# Tuning a minibinder against an AHH domain-containing protein

The target, an AHH domain-containing protein from Pseudomonadales: MIDPLGLCSSKLNNALGGTTGDHLQAHHVIPEQIWKNHTSFFSAIGLGGDMDKKENGVLMPESEAKAKQMGRMFYHCGSHTKYSEGVDFEVSRISTAYSAGTITDSVARDKIAALQNRNRVLLQAPGVPGITPKRLG

The starting binder, 92 residues long: MSEEYERQNIDAIVFLIRLAKGGDPDSKESKKEAEEIAEAKEYGDGFLFWIYVKSLSKEEKEKLIEFFKEYAEKFPLLRKYIEKVIEFIKKN

Computed backbone of the complex, before any changes:
Amino acid sequence: MIDPLGLCSSKLNNALGGTTGDHLQAHHVIPEQIWKNHTSFFSAIGLGGDMDKKENGVLMPESEAKAKQMGRMFYHCGSHTKYSEGVDFEVSRISTAYSAGTITDSVARDKIAALQNRNRVLLQAPGVPGITPKRLG
Amino acid sequence: MSEEYERQNIDAIVFLIRLAKGGDPDSKESKKEAEEIAEAKEYGDGFLFWIYVKSLSKEEKEKLIEFFKEYAEKFPLLRKYIEKVIEFIKKN
């Protein structure tokens, strides 16, 4: 899914405190396409305007060289289809439980936050000595 | 993603990697953090670590396994988790 206004990554970048030319790329922890595919769910649980807030973001090195300089495990360059599929699976599980009445909106919000927090932790992980940074695929 | 993957304690993985980059495994703070991680009731989603492991060469997998083995000895409370992580790396 392409950002139709061309401003979504700029909004996220500003929320994360990123600067032009820092070789960091603002990355939606729940990718924009996944968020938009679940718009009704996010609105229903009170997160409808939150896609570009810092809670859904992380600044990632944009190249292997920058990741190496920063001592990072991952860099973000190009598509990340497997990552997006994994996030979609987890969001869909939460959405289904909410729609079935198995969890409340408050519990659904907590589970989304937990997903965002745990992915952000590993996305910012330091690199393992002797192993080069890897592109988020 | 309907593929099978093991849930991983992402905090344990990041903790160990952080220590390797300059932390002090013998400090009171490191021992307290390892205890808190070992007592955690929920593990993180394992698909990100699975993606990482899938990107590794055979040589890099061997290095990662040796890294985890070294730290299993330093943090016995995390040994059972680390053994599952090593098995996961070998499997993938």

The site spans a helical face of the target, including Lys82, Tyr83 and Leu122, and loops carrying Phe74, Val128 and Lys134. Binder helix 3 lies against that face, while helix 4 meets the loop around Val128. All structures and binding effects here are computed, and none is measured.

## Trial 1: L48F + S55N

This variant's affinity is estimated to be close to that of the starting design. Binder Phe48 keeps the leucine's contacts with target Tyr83, Asn119, Leu122 and Leu123 and adds Phe74, while Asn55 gains a backbone hydrogen bond to target Lys134. Packing lost at binder Ile51 and Leu56 may offset these gains. The starting design stays.

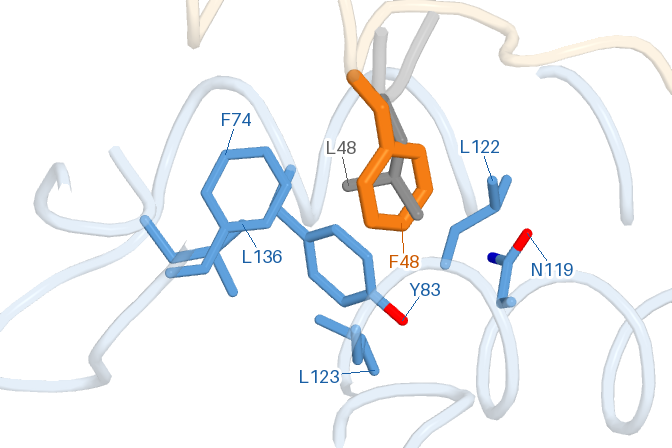
L48F among target Phe74, Tyr83, Leu122 and Leu123, with the old side chain gray, the new one orange and target residues blue. These views use one predicted model apiece and draw its polar contacts as dashes; the text counts only contacts that most of the models share.

## Trial 2: G44W

G44W is predicted to do essentially nothing to binding. The binder's loop glycine only grazes target Arg118, whereas tryptophan packs against it. Aromatic rings often pair well with arginine, but this contact alone brings no evident benefit and is not kept.

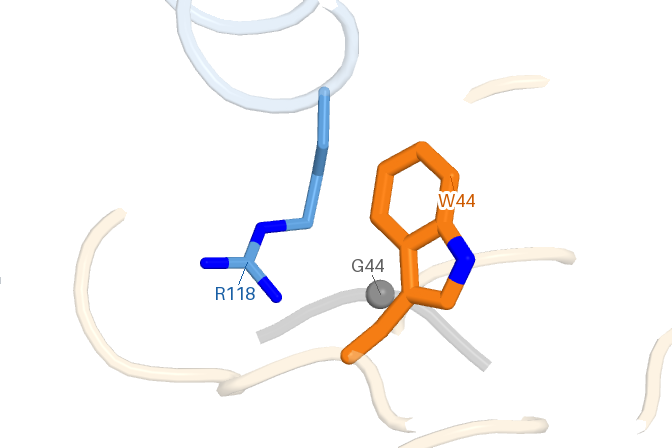
G44W beside target Arg118.

## Trial 3: Y5F + R18K + Y52N + E60L

With these substitutions, engagement will likely be severely impaired. No reliable binding pose emerges. Binder Tyr52 previously packed against target Met73, Phe74 and Lys134, and Glu60 paired with Lys134. Losing the ring and the charge could explain the result, so the starting design remains.

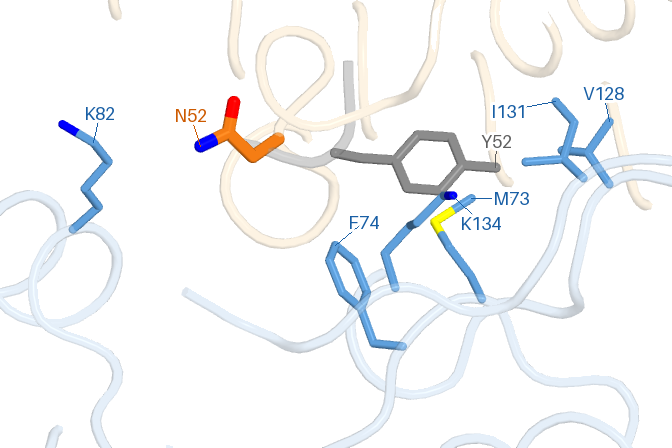
Y52N, overlaid on the earlier pose, near target Met73, Phe74 and Lys134.

## Trial 4: E3R + K21N + F47S + K54E

This variant is predicted to perform better than the starting design and becomes the best design so far. Binder Glu54 forms a salt bridge with target Lys82, where lysine had no steady contact, and Asn21 hydrogen-bonds to the target backbone at Gly127. Arg3 only brushes target Glu85, and Ser47 gives up the phenylalanine's packing. The polar gains plausibly outweigh that loss, though no substitution is isolated.

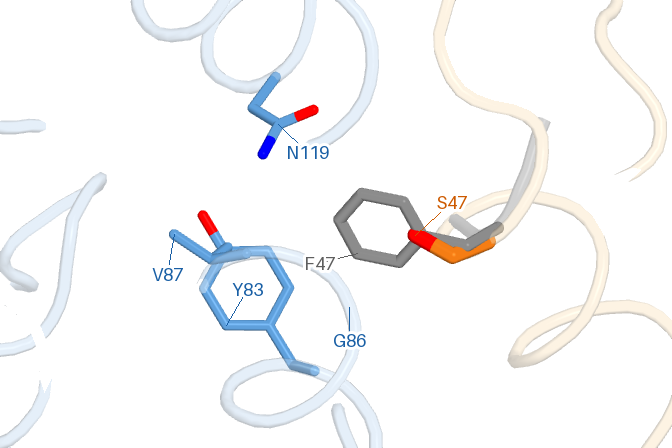
F47S facing target Tyr83, Gly86 and Val87.

## Trial 5: N21F + Y52H

N21F + Y52H shifts predicted binding very unfavorably and is dropped. Binder Phe21 rests on target Pro126 but has no side-chain donor for the hydrogen bond to Gly127. The smaller His52 still touches target Met73 and Phe74 but loses Lys134. Either loss could matter.

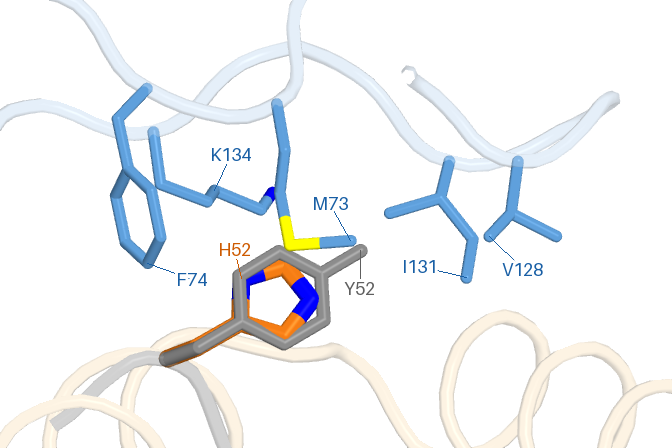
Y52H near target Met73, Phe74 and Lys134.

## Trial 6: L48Y + Y52V + S55E + E60Q

When these substitutions are introduced, predicted binding is greatly weakened, and the complex cannot be modelled with confidence. Binder Tyr48 brings a hydroxyl to a largely hydrophobic patch, Val52 removes a ring, and Gln60 lacks the charge that paired with target Lys134. Any of these may contribute, and the trial 4 design stays.

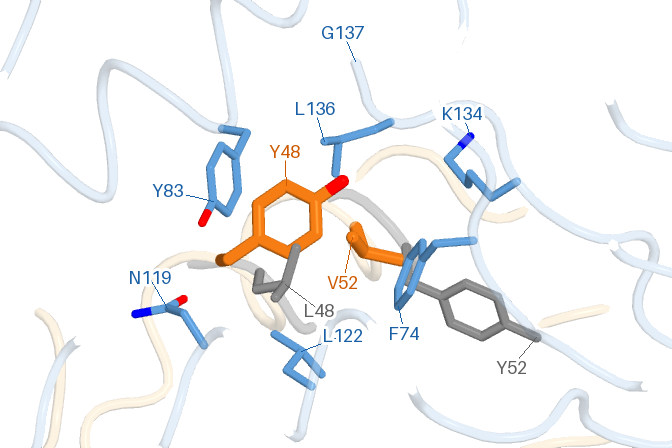
L48Y + Y52V near target Phe74, Tyr83, Leu122 and Lys134.

## Trial 7: E54R

The E54R variant's affinity is estimated to be lower than that of the best design so far. The salt bridge to target Lys82 disappears, the binder shifts, and its Asn21 loses the hydrogen bond to target Gly127. This single substitution suggests that an acid suits the position better than another positive charge, and Glu54 is retained.

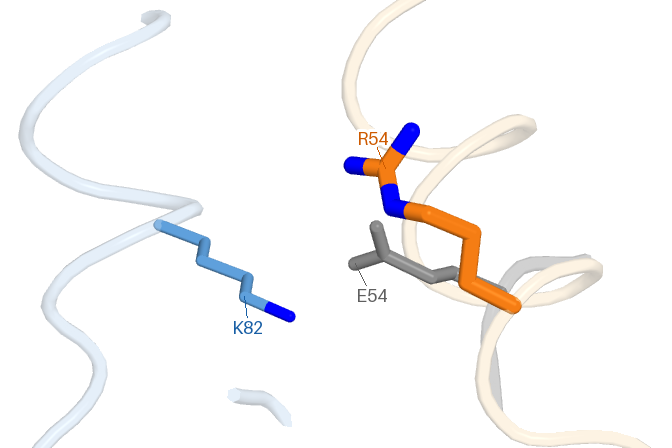
E54R beside target Lys82.

## Trial 8: G44W + S47F

This pair is predicted to improve binding and is carried forward. Restored binder Phe47 covers target Tyr83, Gly86 and Val87, whose side-chain-free glycine presumably leaves room for a ring. Trp44 packs against target Ala114 and Arg118. Since G44W was neutral in trial 2, Phe47 may supply the gain, but the backgrounds differ and neither is tested alone here.

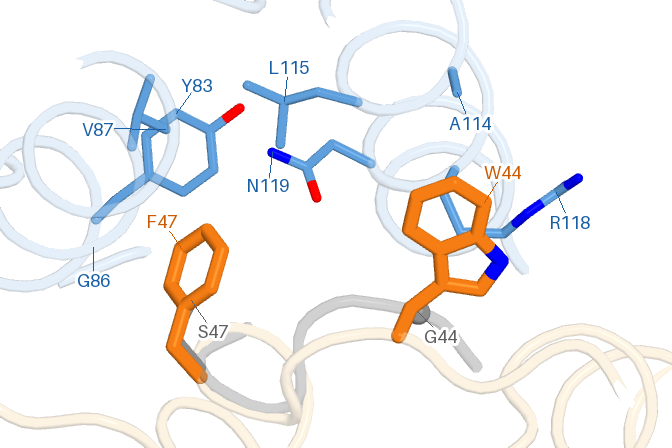
G44W + S47F against target Tyr83, Gly86, Val87, Ala114 and Arg118.

## Trial 9: D45V + L48Q + F49Y + L56Q

If the binder takes on this set, engagement will likely be badly impaired. No dependable pose is found. Val45 removes a negative charge near target Glu90, but Gln48 puts a polar amide where leucine met target Phe74, Leu122 and Leu123. That mismatch is one possible cause, and the trial 8 design stays.

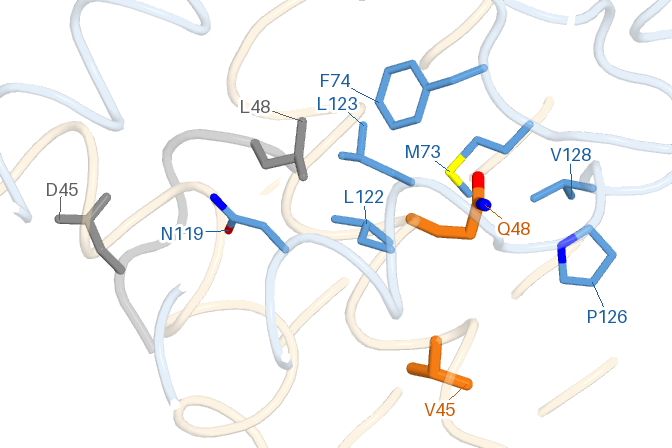
D45V + L48Q, overlaid on the earlier pose, with target Phe74, Leu122 and Leu123.

## Trial 10: D11M + R18I + I51E + F67M

In the prediction, this variant performs far worse than the best design so far and is set aside. Binder Met11 loses the salt bridge to target Arg118, Ile18 loses Pro126, and Glu51 keeps Lys82 but loses Tyr83. Met67 still touches target Val128. The pose shifts, perhaps because several anchors go together.

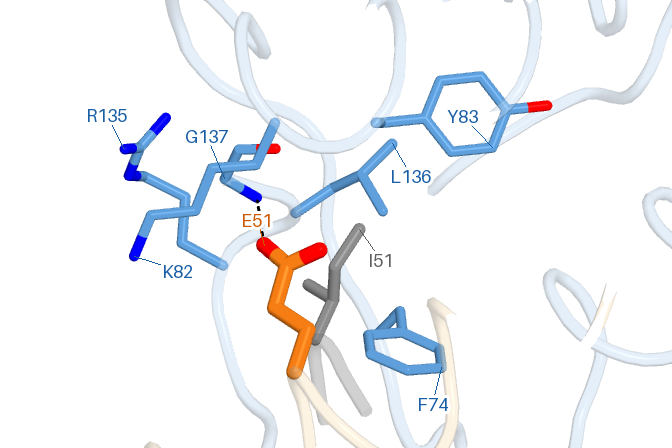
I51E near target Phe74, Lys82 and Tyr83.

## Trial 11: I10V + D11E + I17S + E54I

These substitutions shift predicted binding unfavorably and are not kept. Binder Ser17 gains a hydrogen bond to the backbone of target Pro126 but leaves Val128, while Ile54 cannot form a salt bridge with Lys82. Val10 and Glu11 both lose target Arg118. Glutamate keeps the aspartate's charge, so side-chain length may matter at position 11.

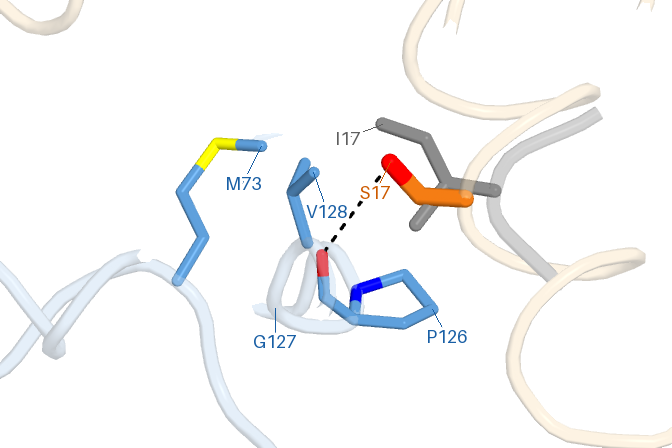
I17S beside target Pro126, Gly127 and Val128.

## Trial 12: E4M

When E4M is introduced, predicted binding is essentially unchanged, and the trial 8 design stays. Binder Glu4 packs on target Phe89 and forms a salt bridge with Arg93, whereas methionine makes no lasting contact. These interactions at the binder's edge apparently contribute little.

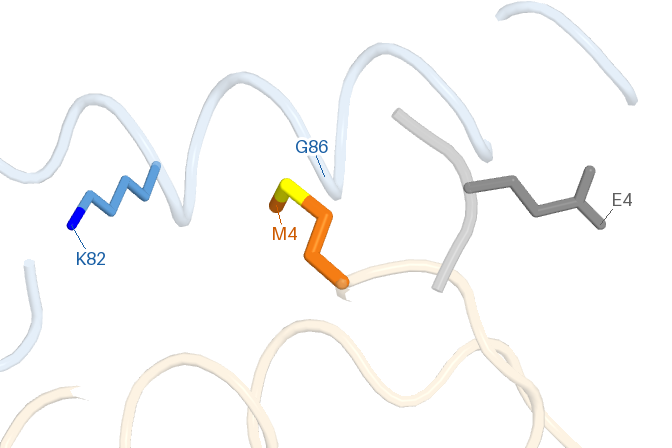
E4M, with the old binder overlaid on the new pose and target Lys82 and Gly86 shown.

## Trial 13: R3Y + L48W

This variant's affinity is estimated to be lower than that of the best design so far, so it is dropped. Binder position 3 had little contact to lose. Trp48 reaches target Met73 but abandons Tyr83, Asn119 and Leu123, suggesting that it is too bulky to sit where leucine does.

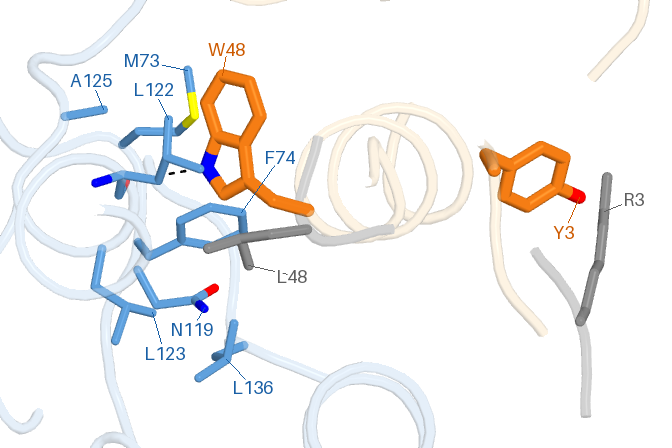
R3Y + L48W, with target Met73, Phe74, Leu122 and Leu123.

## Trial 14: F67L

F67L is predicted to improve binding, giving a new best design so far. Binder Leu67 only skims target Val128, which phenylalanine packed against. Binder Asn21 trades target Pro126 for Pro129, and Val14 and Leu56 lose some packing. The contacts do not readily explain the gain.

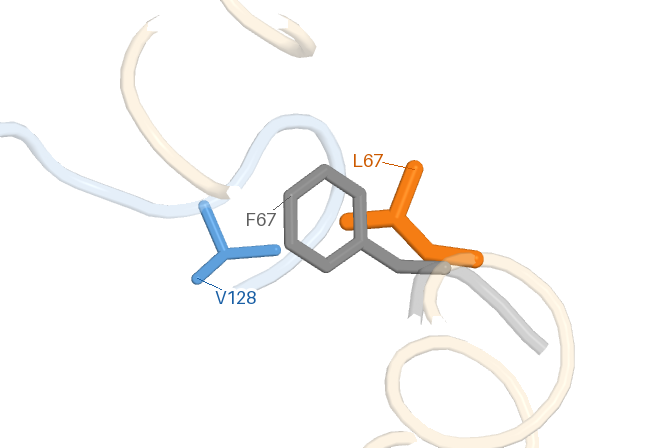
F67L beside target Val128.

## Trial 15: D11V + A20N + W44A + I51A

With this set, engagement will likely be severely impaired. Binder Val11 loses the salt bridge to target Arg118, Asn20 loosens the contact with Pro129, Ala44 loses Ala114, and Ala51 retains only a slight touch on Lys82. The losses probably add up, and the trial 14 design stays.

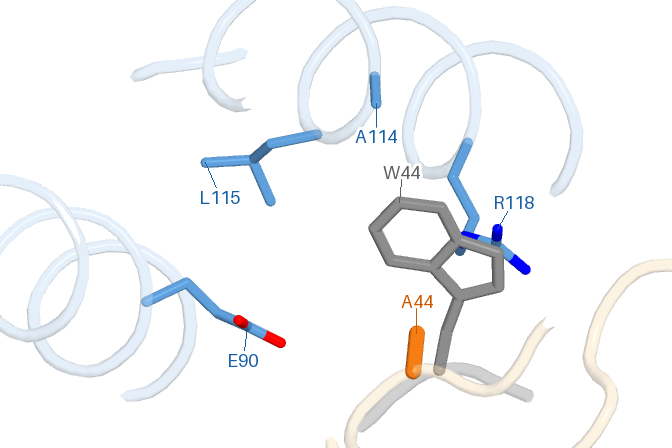
W44A near target Ala114 and Arg118.

## Trial 16: R18V + E42S

This variant is predicted to perform far worse than the best design so far and is discarded. Binder Val18 no longer reaches target Pro126, and Ser42 loses the glutamate's salt bridge to Arg118. The binder's N-terminus also releases target Phe89 and Arg93. Reach at 18, charge at 42, or both may be needed.

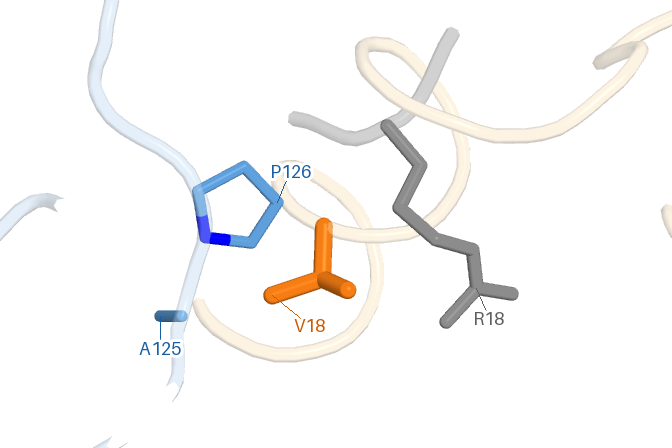
R18V near target Ala125 and Pro126.

## Trial 17: I10R + D11Y + F47W + L48F

These substitutions shift predicted binding very unfavorably and are not kept. Binder Trp47 gains a hydrogen bond to target Glu90, but it and Phe48 both lose Asn119. Arg10 loses its packing on target Arg118 and Leu122, and Tyr11 replaces the Arg118 salt bridge with packing. Since L48F was tolerated in trial 1, the other changes or their combination seem likelier causes.

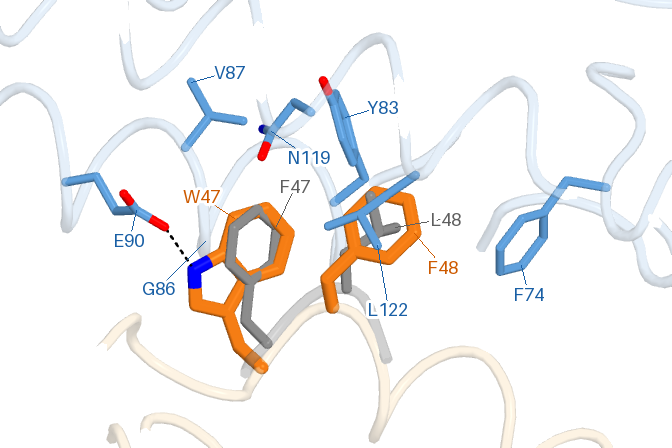
F47W + L48F among target Phe74, Tyr83, Glu90 and Asn119.

## Trial 18: E4P + D45A + Y52W + E60L

When this set is introduced, predicted binding is greatly weakened, with no trustworthy pose. Binder Leu60 cannot reproduce the glutamate's hydrogen bond to the target Thr132 side chain or its salt bridge to Lys134. Trp52 may also fit poorly in the tyrosine's place, although the effects cannot be separated.

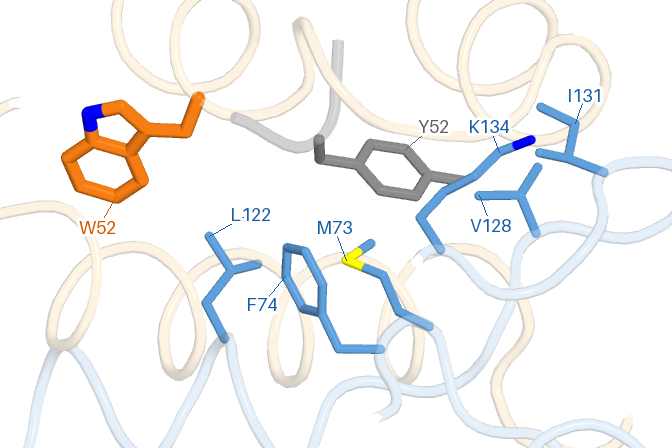
Y52W, overlaid on the earlier pose, near target Met73, Phe74 and Lys134.

## The resulting design

The best overall is the trial 14 design, E3R + K21N + G44W + K54E + F67L, with a confidently modelled interface and far better predicted binding than the start.

Its sequence: MSREYERQNIDAIVFLIRLANGGDPDSKESKKEAEEIAEAKEYWDGFLFWIYVESLSKEEKEKLIELFKEYAEKFPLLRKYIEKVIEFIKKN

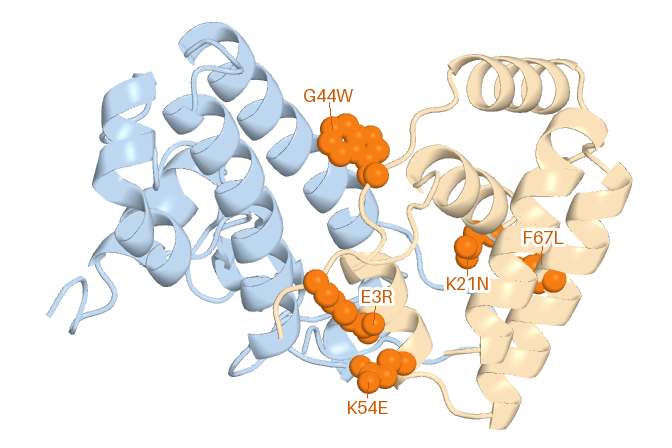
The final complex, with the target pale blue, the binder pale orange and side chains that differ from the start as orange spheres.

## What this target wants

The predictions favor a hydrophobic center: binder Phe47, Leu48, Ile51 and Tyr52 covering target Met73, Phe74, Tyr83, Val87, Leu122 and Leu123. Every variant replacing Tyr52 fares far worse, though always with other changes. Phenylalanine can be tolerated at 48, but variants with tryptophan or polar residues there do poorly.

Around this center, they favor binder acids facing target bases: Glu54 with Lys82, Glu60 with Lys134, and Asp11 and Glu42 with Arg118. Only Glu54 is supported by a single substitution, while the salt bridge from binder Glu4 appears dispensable. Along the target's Pro126 to Pro129 loop, the favored binder residues are a long Arg18, a hydrogen-bonding Asn21, and leucine over phenylalanine at 67.

The changes to avoid, by these predictions, are reversing the charge at 54, removing the other acids that pair with target Arg118 and Lys134, and making the center more polar or much bulkier.